# A nanobody against a fungal DUF3421 protein

Our starting design was a 121-residue nanobody set against a DUF3421 domain-containing protein from Agaricomycetes. Every structure and outcome here is a computed prediction, and none comes from an assay.

Target, possibly one domain of the protein: MEHIGAPGFPQMTPPMPQPHFDQQRAAAPTQQAPSSGFRIPLHSSSAFPQRDLAGPPPCHDLDGSPVYIGSAIFDKSVHPCKIGPHLHVPCSVAYGGSEVGHKGRYDLLPFVPDTMEFVRTSQGRIPAGRRPVEGGYEEDGTPLYHAVGSVNGLKVPGKTGTHLGGCNLSFGGGEHVVRDNYEILCWK

Starting binder: QVQLVESGGGLVQAGGSLRLSCAASGFTLSNSQVYWYRQAPGKEREWVAAINPGGTDTRYADSVKGRFTISRDNAKNTVYLQMNSLKPEDTAVYYCNVWKEIRPFRWEEYWGQGTQVTVSA

Here is the predicted structure of the unmutated complex.
């Protein structure tokens, strides 16, 4: 495991706390476990963890290579991302119409079928009665969640949120916006 | 000051057992992810076991599955590694590695100084 503060994090600018709905994490010593799940911190030079730690891949690329779910860490925001260990830059994010490789820190979210599942949704909605796995937040603290959507029949990890009105997926160098019939990751 | 101290290592015969402890002072482990690593002479450091803050998700390297158990006692601010059926190839310095979430998705990493485990044939 690599140390926090490796390349990809600004060291010269004081960080500003992001306001977001995760205030419950600062609660008293008897607080509940974080809604973001068990995460494996990585960065672009990290060896991808062995299967026993990383868990089963939730998705596969065109060539059958495993594809994982994670969160890319930026100075003021955190964005659910795609992780392809076989790719030149393993972590990628949908942004500004493009698939953007992320060379900073990111977290791998192991998929645990016994405790989490993908739930069909549309239009940025959180399915009624369901609790999404927290995947990140915008600079203003607006929550982001993990999504899987279809791009030409291929399941691709990405991000969703009520403010997005759908999900944003990174694939083939582009950003793909899918508004219907995609999935959001929820606790069982 | 913030410290992680491993203890419980020592010399044991093959087939024996040891329980390692990783005790934190200066911060609370209850919301931290904890990993055990080991490093044998002349080898790279390797991952052994991991436990989530709630203790409900535990993971093990293939080489130790069924023999080692990771657990936590948050009231004592301590994580344990119970090592059973020890083999000479388990001989290594064992390290506790803690990832403390200081803000959502922001982590601080801590390492202990290690405890020696020696398993004689």
């Amino acid at each position: 495991m690599e140390h926090i503060g490796a390349p990809g994090f600004p060291q010269m600018t004081p960080p500003m706390p992001q306001p977001h709905f995760d205030q419950q994490r600062a609660a008293a010593p008897t607080q509940q476990a974080p809604s973001s799940g068990f995460r494996i911190p990585l960065h672009s030079s990290s060896a991808f963890p062995q299967r026993d730690l990383a868990g089963p891949p939730p998705c596969h690329d065109l060539d059958g290579s495993p594809v994982y779910i994670g969160s890319a860490i930026f100075d003021k925001s955190v964005h659910p991302c795609k992780i392809g260990p076989h790719l030149h830059v393993p972590c990628s994010v949908a942004y500004g119409g493009s698939e953007v490789g992320h060379k900073g820190r990111y977290d791998l979210l192991p998929f645990v079928p016994d405790t989490m599942e993908f739930v069909r949704t549309s239009q940025g909605r959180i399915p009624a009665g369901r609790r999404p796995v927290e995947g990140g937040y915008e600079e203003d603290g607006t929550p982001l969640y993990h999504a899987v959507g279809s791009v030409n029949g291929l399941k691709v990890p990405g991000k969703t949120g009520t403010h997005l009105g759908g999900c944003n997926l990174s694939f083939g160098g582009g950003e793909h916006v899918v508004r219907d019939n995609y999935e959001i990751l929820c606790w069982k | 000051q913030v410290q992680l101290v491993e203890s419980g290592g020592g010399l044991v015969q093959a087939g024996g057992s040891l329980r390692l402890s990783c005790a934190a002072s200066g911060f609370t482990l209850s919301n931290s992810q904890v990993y055990w690593y080991r490093q044998a002479p002349g080898k790279e450091r390797e991952w052994v076991a991991a436990i989530n803050p709630g203790g409900t998700d535990t993971r093990y390297a293939d080489s130790v599955k069924g023999r080692f158990t990771i657990s936590r006692d948050n009231a004592k601010n301590t994580v344990y590694l119970q090592m059973n059926s020890l083999k000479p190839e388990d001989t290594a310095v064992y390290y506790c590695n803690v990832w403390k979430e200081i803000r959502p998705f922001r982590w601080e990493e801590y390492w202990g100084q290690g405890t020696q485990v020696t398993v004689s044939a």

Numbering runs sequentially along each chain, without an antibody scheme. Binder Q33, Y35, N52 and R59 gathered around target F38, while framework W47 lay against target Q50, D52 and L53. In CDR3, W99 and W107 met target P41, and F105 nestled among target S36, R39, S71, V78 and G135 to Y137.

Each design was built from, and compared with, the best so far, which I'll call the reference.

## I51V, R59S and W107L

My read on I51V, R59S and W107L: probably a large loss in affinity. In CDR2, R59 had reached target F38, L53 and P110 and hydrogen-bonded to the L53 backbone. The short serine met target P19 instead as the binder moved. V51 made only a glancing contact, and L107 still touched target P41.

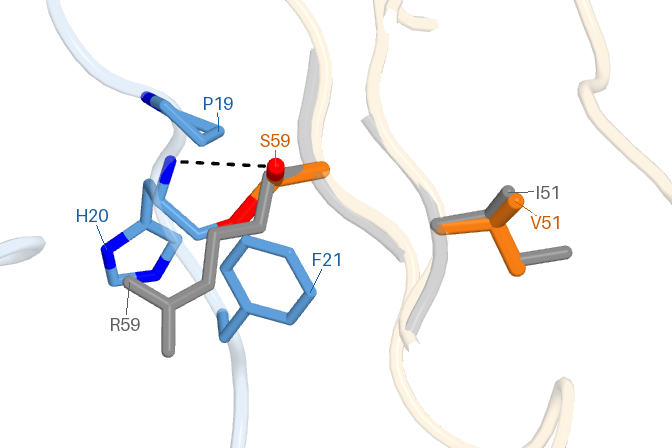
R59S and I51V near target P19, H20 and F21, with the old binder overlaid on the new pose, old side chains gray, new ones orange and target residues blue. Dashes in these pictures mark polar contacts in a single prediction; a bond that most other predictions lack is treated as absent in the text.

## E101Y, R106K and E108R

Following E101Y, R106K and E108R in CDR3, the modelled complex was much less stable. R106 had rested against target I73 and hydrogen-bonded to the backbone of target F74 and D75; lysine, though also positive, kept none of this. Y101 found target P34, R108 found no partner, and binder W107 left target P41.

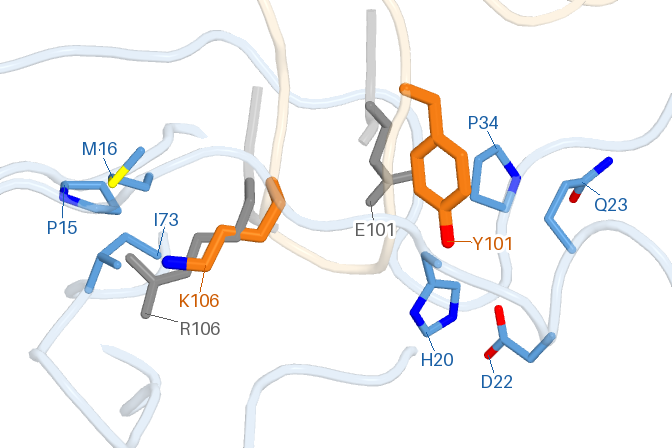
R106K and E101Y, with target residues including P34 and I73.

## I51A, N52R and R59Q

Against the reference, I51A, N52R and R59Q were predicted to make a poorer binder. All three CDR2 positions let go of target F38, as did binder Q33, although Q59 kept target L53. Uncovering that aromatic ring may explain the loss.

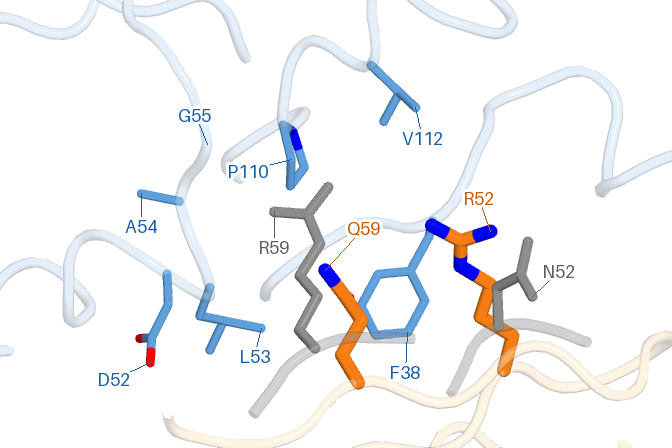
R59Q and N52R, with target residues including F38, L53 and P110.

## D57Y and R59Y

In our screen, D57Y and R59Y were predicted to weaken binding greatly. Y57 lost the aspartate's faint contact with target F38. Y59 still covered target F38 and L53, but without arginine's hydrogen bond or its reach to target P110. The starting design remained the reference.

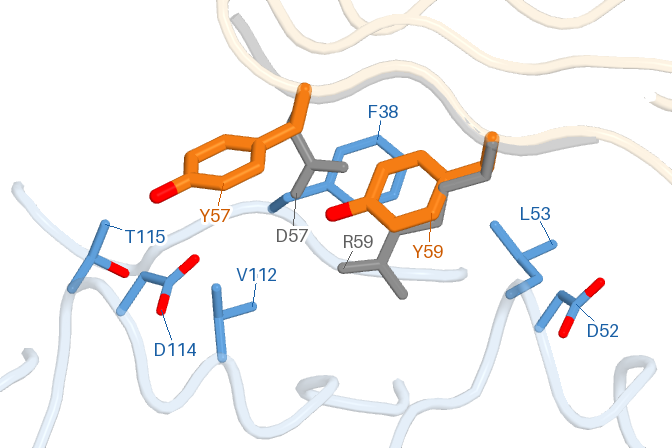
R59Y and D57Y near target F38, D52 and L53, with the old binder overlaid on the new pose.

## W99F and R106I

The W99F and R106I variant was strongly affinity-enhancing in the prediction and became the reference. The smaller F99 kept target P41 but left target R105, while I106 gave up arginine's hydrogen bonds and only grazed target I73. The binder resettled: its A50 reached target F38, its W47 backbone bonded to target Q50, and its R59 lost the bond to target L53. Perhaps the overall fit improved, but these contacts don't readily explain so large a gain.

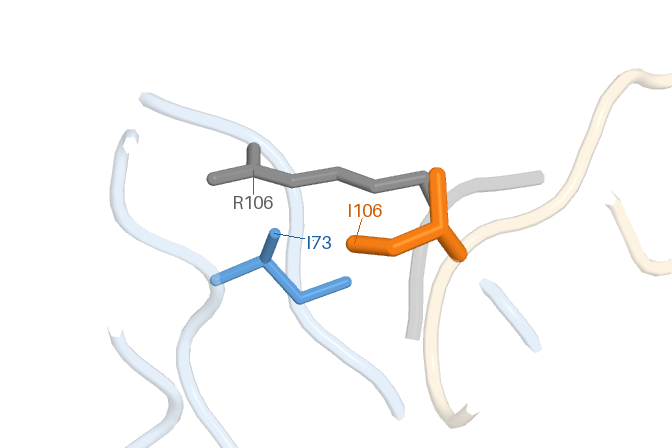
R106I beside target I73, with the old binder overlaid on the new pose.

## I102T, F105Y and I106G

The model suggested that I102T, F105Y and I106G left affinity far lower than before. Of the pocket that had held F105, tyrosine retained only target V78 and Y137, perhaps because its hydroxyl fitted poorly. G106 lost target I73 and may have loosened the loop. Position 102 stayed out of contact.

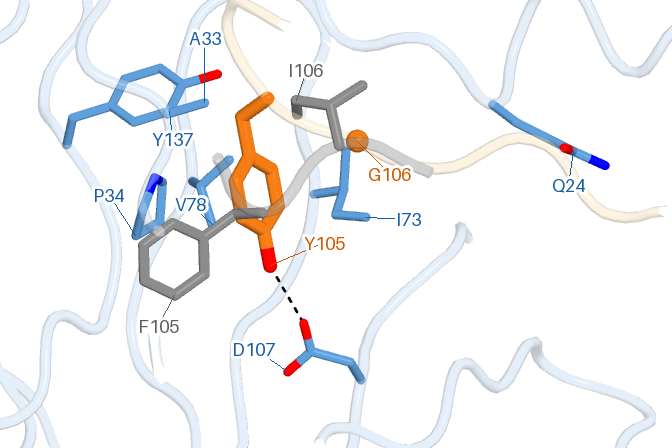
F105Y and I106G, with target residues including I73, V78 and Y137.

## Q33W, I102L and I106L

My read on Q33W, I102L and I106L: probably a steep drop in affinity. The binder could not be placed reliably, so I can't describe new contacts. In CDR1, Q33 had lain against target F38 and hydrogen-bonded to the target R39 backbone, a role that bulky tryptophan may be unable to fill.

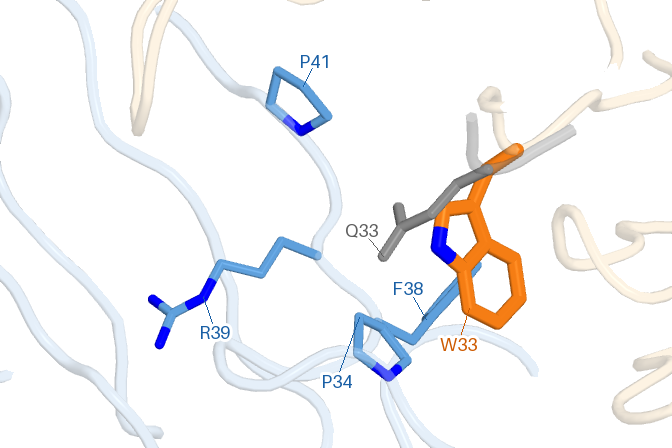
Q33W with target P34, F38, R39 and P41.

## S30I, P53I and R59L

Following S30I, P53I and R59L, the predicted complex was more stable, and this design became the reference. Positions 30 and 53 had been idle. Now I30 brushed the target around Q31 and I53 leaned on target P34, plausibly adding nonpolar surface, while L59 kept target F38. Binder N52 and the P104 backbone gained hydrogen bonds to target G37 and Y137 respectively, though binder Y35 loosened its hold.

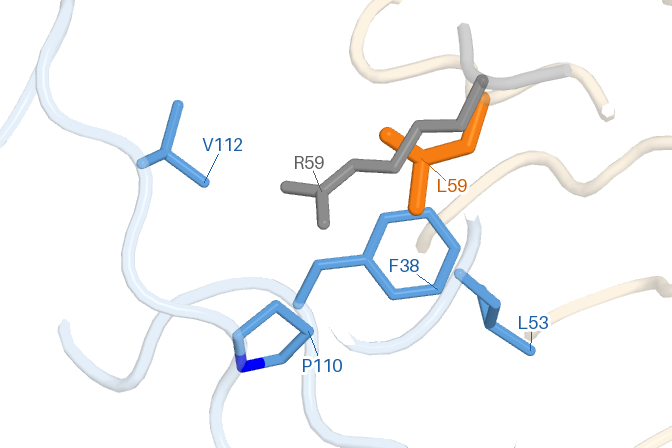
R59L with target F38, L53, P110 and V112.

## Y35W and N52L

Against the reference, Y35W and N52L were predicted to make a much poorer binder. W35 settled against target L53, which tyrosine had only skimmed. L52 kept target F38, but its side chain could not hydrogen-bond to the target G37 backbone. Binder Q33 also lost target F38, and binder I53 lost target P34, suggesting crowding.

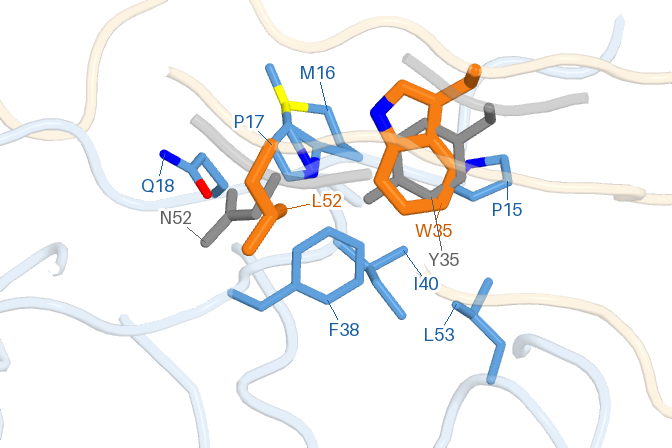
Y35W and N52L, with target residues including F38, I40 and L53.

## L59M, F99Y and I106L

In our screen, L59M, F99Y and I106L were predicted to leave binding essentially unchanged, so the reference stood. M59 added target L53 to its F38 contact, and Y99 kept target P41. L106 held target I73 more loosely, and binder P104 lost its backbone bond. Small gains and losses may have cancelled.

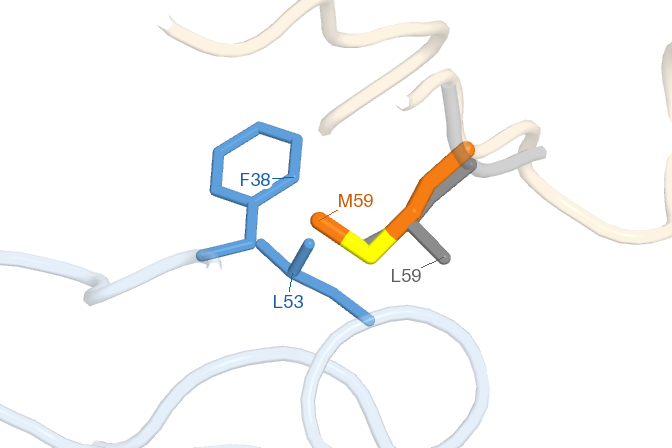
L59M with target F38 and L53.

## T58K and L59R

The T58K and L59R variant was roughly affinity-neutral in the prediction and was not kept. Position 58 stayed clear of the target. R59 met target F38 as leucine had, presumably through its hydrocarbon stem. Binder Y35 regained contacts around target F38, while binder N52 lost its hydrogen bond.

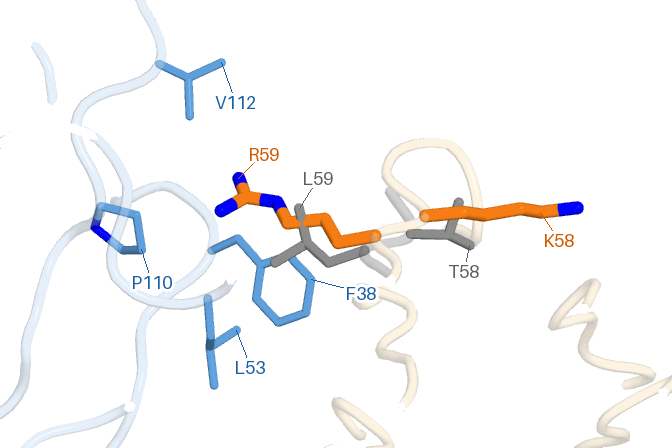
L59R and T58K with target F38, L53, P110 and V112.

## Q33T, I53T and F105H

The model suggested that Q33T, I53T and F105H left affinity much lower. The shorter T33 kept target F38 but lost the bond to target R39, and T53 only skimmed target P34. H105 gained a hydrogen bond to target D107 but lost target S36, S71, G136 and Y137. As with tyrosine, a more polar ring seemed to suit this pocket less well.

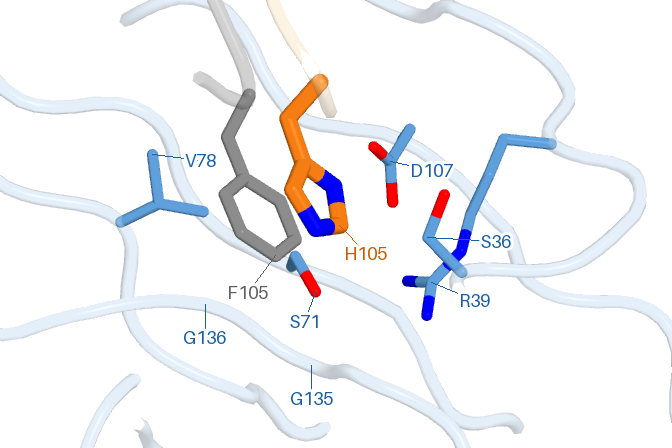
F105H, with target residues including S71, V78 and D107.

## Q33E, F99Y and P104Y

My read on Q33E, F99Y and P104Y: probably a large loss in affinity. No dependable binding arrangement emerged. Unlike glutamine, glutamate has no side-chain hydrogen-bond donor to offer the target R39 backbone, and replacing P104 could have reshaped the turn that bonded to target Y137. F99Y had already appeared in a neutral design, so I suspect it less.

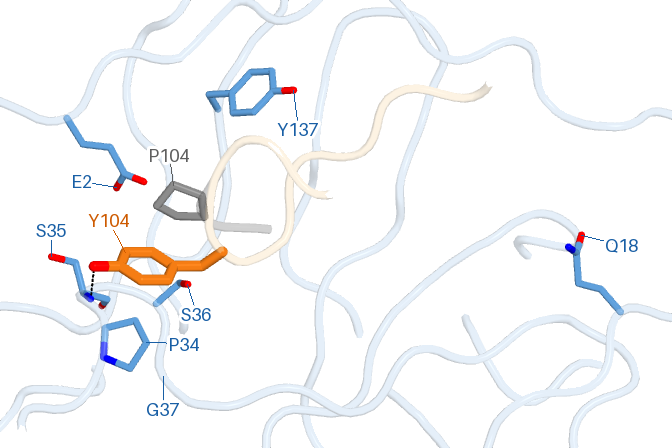
P104Y, with target residues including S36, G37 and Y137.

## N52T, I53A and R103K

Following N52T, I53A and R103K, the computed complex was far less stable. T52 kept target F38 without the bond to target G37, and A53 was apparently too short to reach target P34. K103 made only fleeting contacts, as arginine had, while neighbouring P104 lost its bond to target Y137.

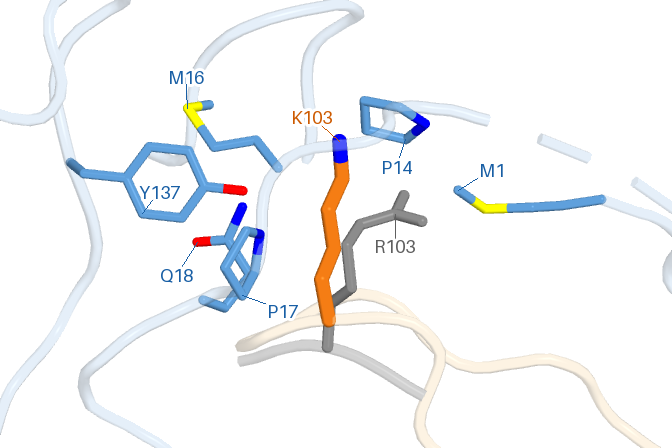
R103K, with target residues including P14, M16 and Y137.

## Y35L, T56S and L59R

Against the reference, Y35L, T56S and L59R were predicted to make a better binder, and all three were carried forward. L35 sat against target F38, which tyrosine had only grazed. S56 newly brushed target A33, and R59 kept target F38, although binder N52 lost its hydrogen bond. Since L59R had appeared in a neutral design, the compact L35 is my likeliest explanation, but it was never tested alone.

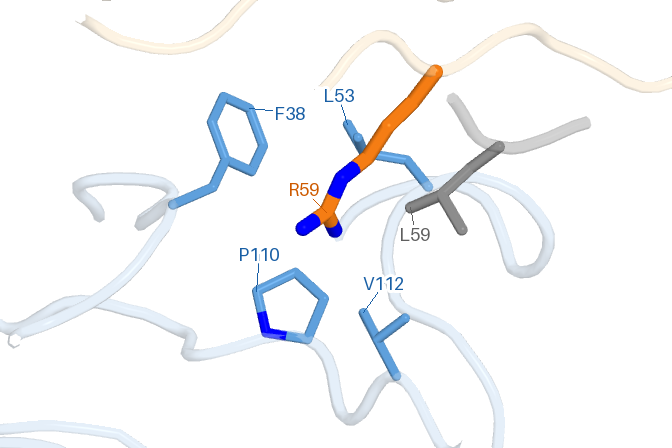
L59R with target F38, L53, P110 and V112.

## Q33T, G54S and G55L

In our screen, Q33T, G54S and G55L were predicted to weaken binding. The binder adopted a different orientation, with S54 against target P34 and L55 against target P34, G37 and F38. Those additions apparently did not repay the lost hydrogen bonds from binder Q33 to target R39 and from the binder G54 backbone to target Q31.

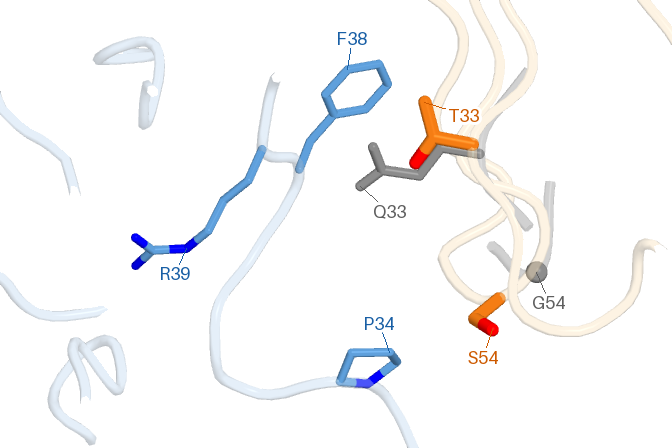
Q33T and G54S near target P34, F38 and R39, with the old binder overlaid on the new pose.

## The final design

The best design overall carried S30I, Y35L, P53I, T56S, W99F and R106I, with position 59 back at arginine. It was predicted to bind far better than the start, with a confidently modelled interface.

Final binder: QVQLVESGGGLVQAGGSLRLSCAASGFTLINSQVLWYRQAPGKEREWVAAINIGGSDTRYADSVKGRFTISRDNAKNTVYLQMNSLKPEDTAVYYCNVFKEIRPFIWEEYWGQGTQVTVSA

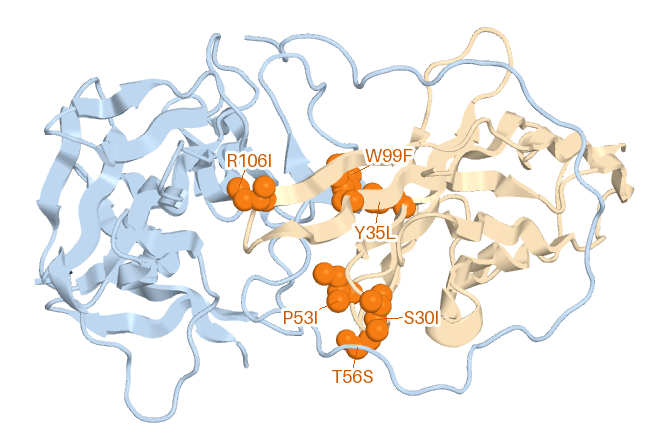
The whole final complex, with the target pale blue, the binder pale orange and side chains that differ from the start as orange spheres.

## What this target wants

The predictions favor a close-fitting collar around target F38, made of binder Q33, L35, A50, N52 and R59. Every design that replaced Q33 or N52 fared worse, so modest-sized amides look preferable there. Position 59 accommodated arginine, leucine or methionine, all able to offer a hydrocarbon surface.

They also favor phenylalanine at binder 105, in the pocket by target V78 and Y137, and aromatic rings at 99 and 107 against target P41. Isoleucines at binder 30 and 53 covered the target's Q31 to P34 stretch, and isoleucine served at 106. The framework contributed too, with W47 against target Q50, D52 and L53, and Q39, R45 and Y95 along target P7 to P10.

They argue against more polar rings at binder 105, tryptophan at 33 or 35, smaller side chains at 53, and replacing the glycines at 54 and 55. Because every design combined changes, these single-position preferences remain inferences.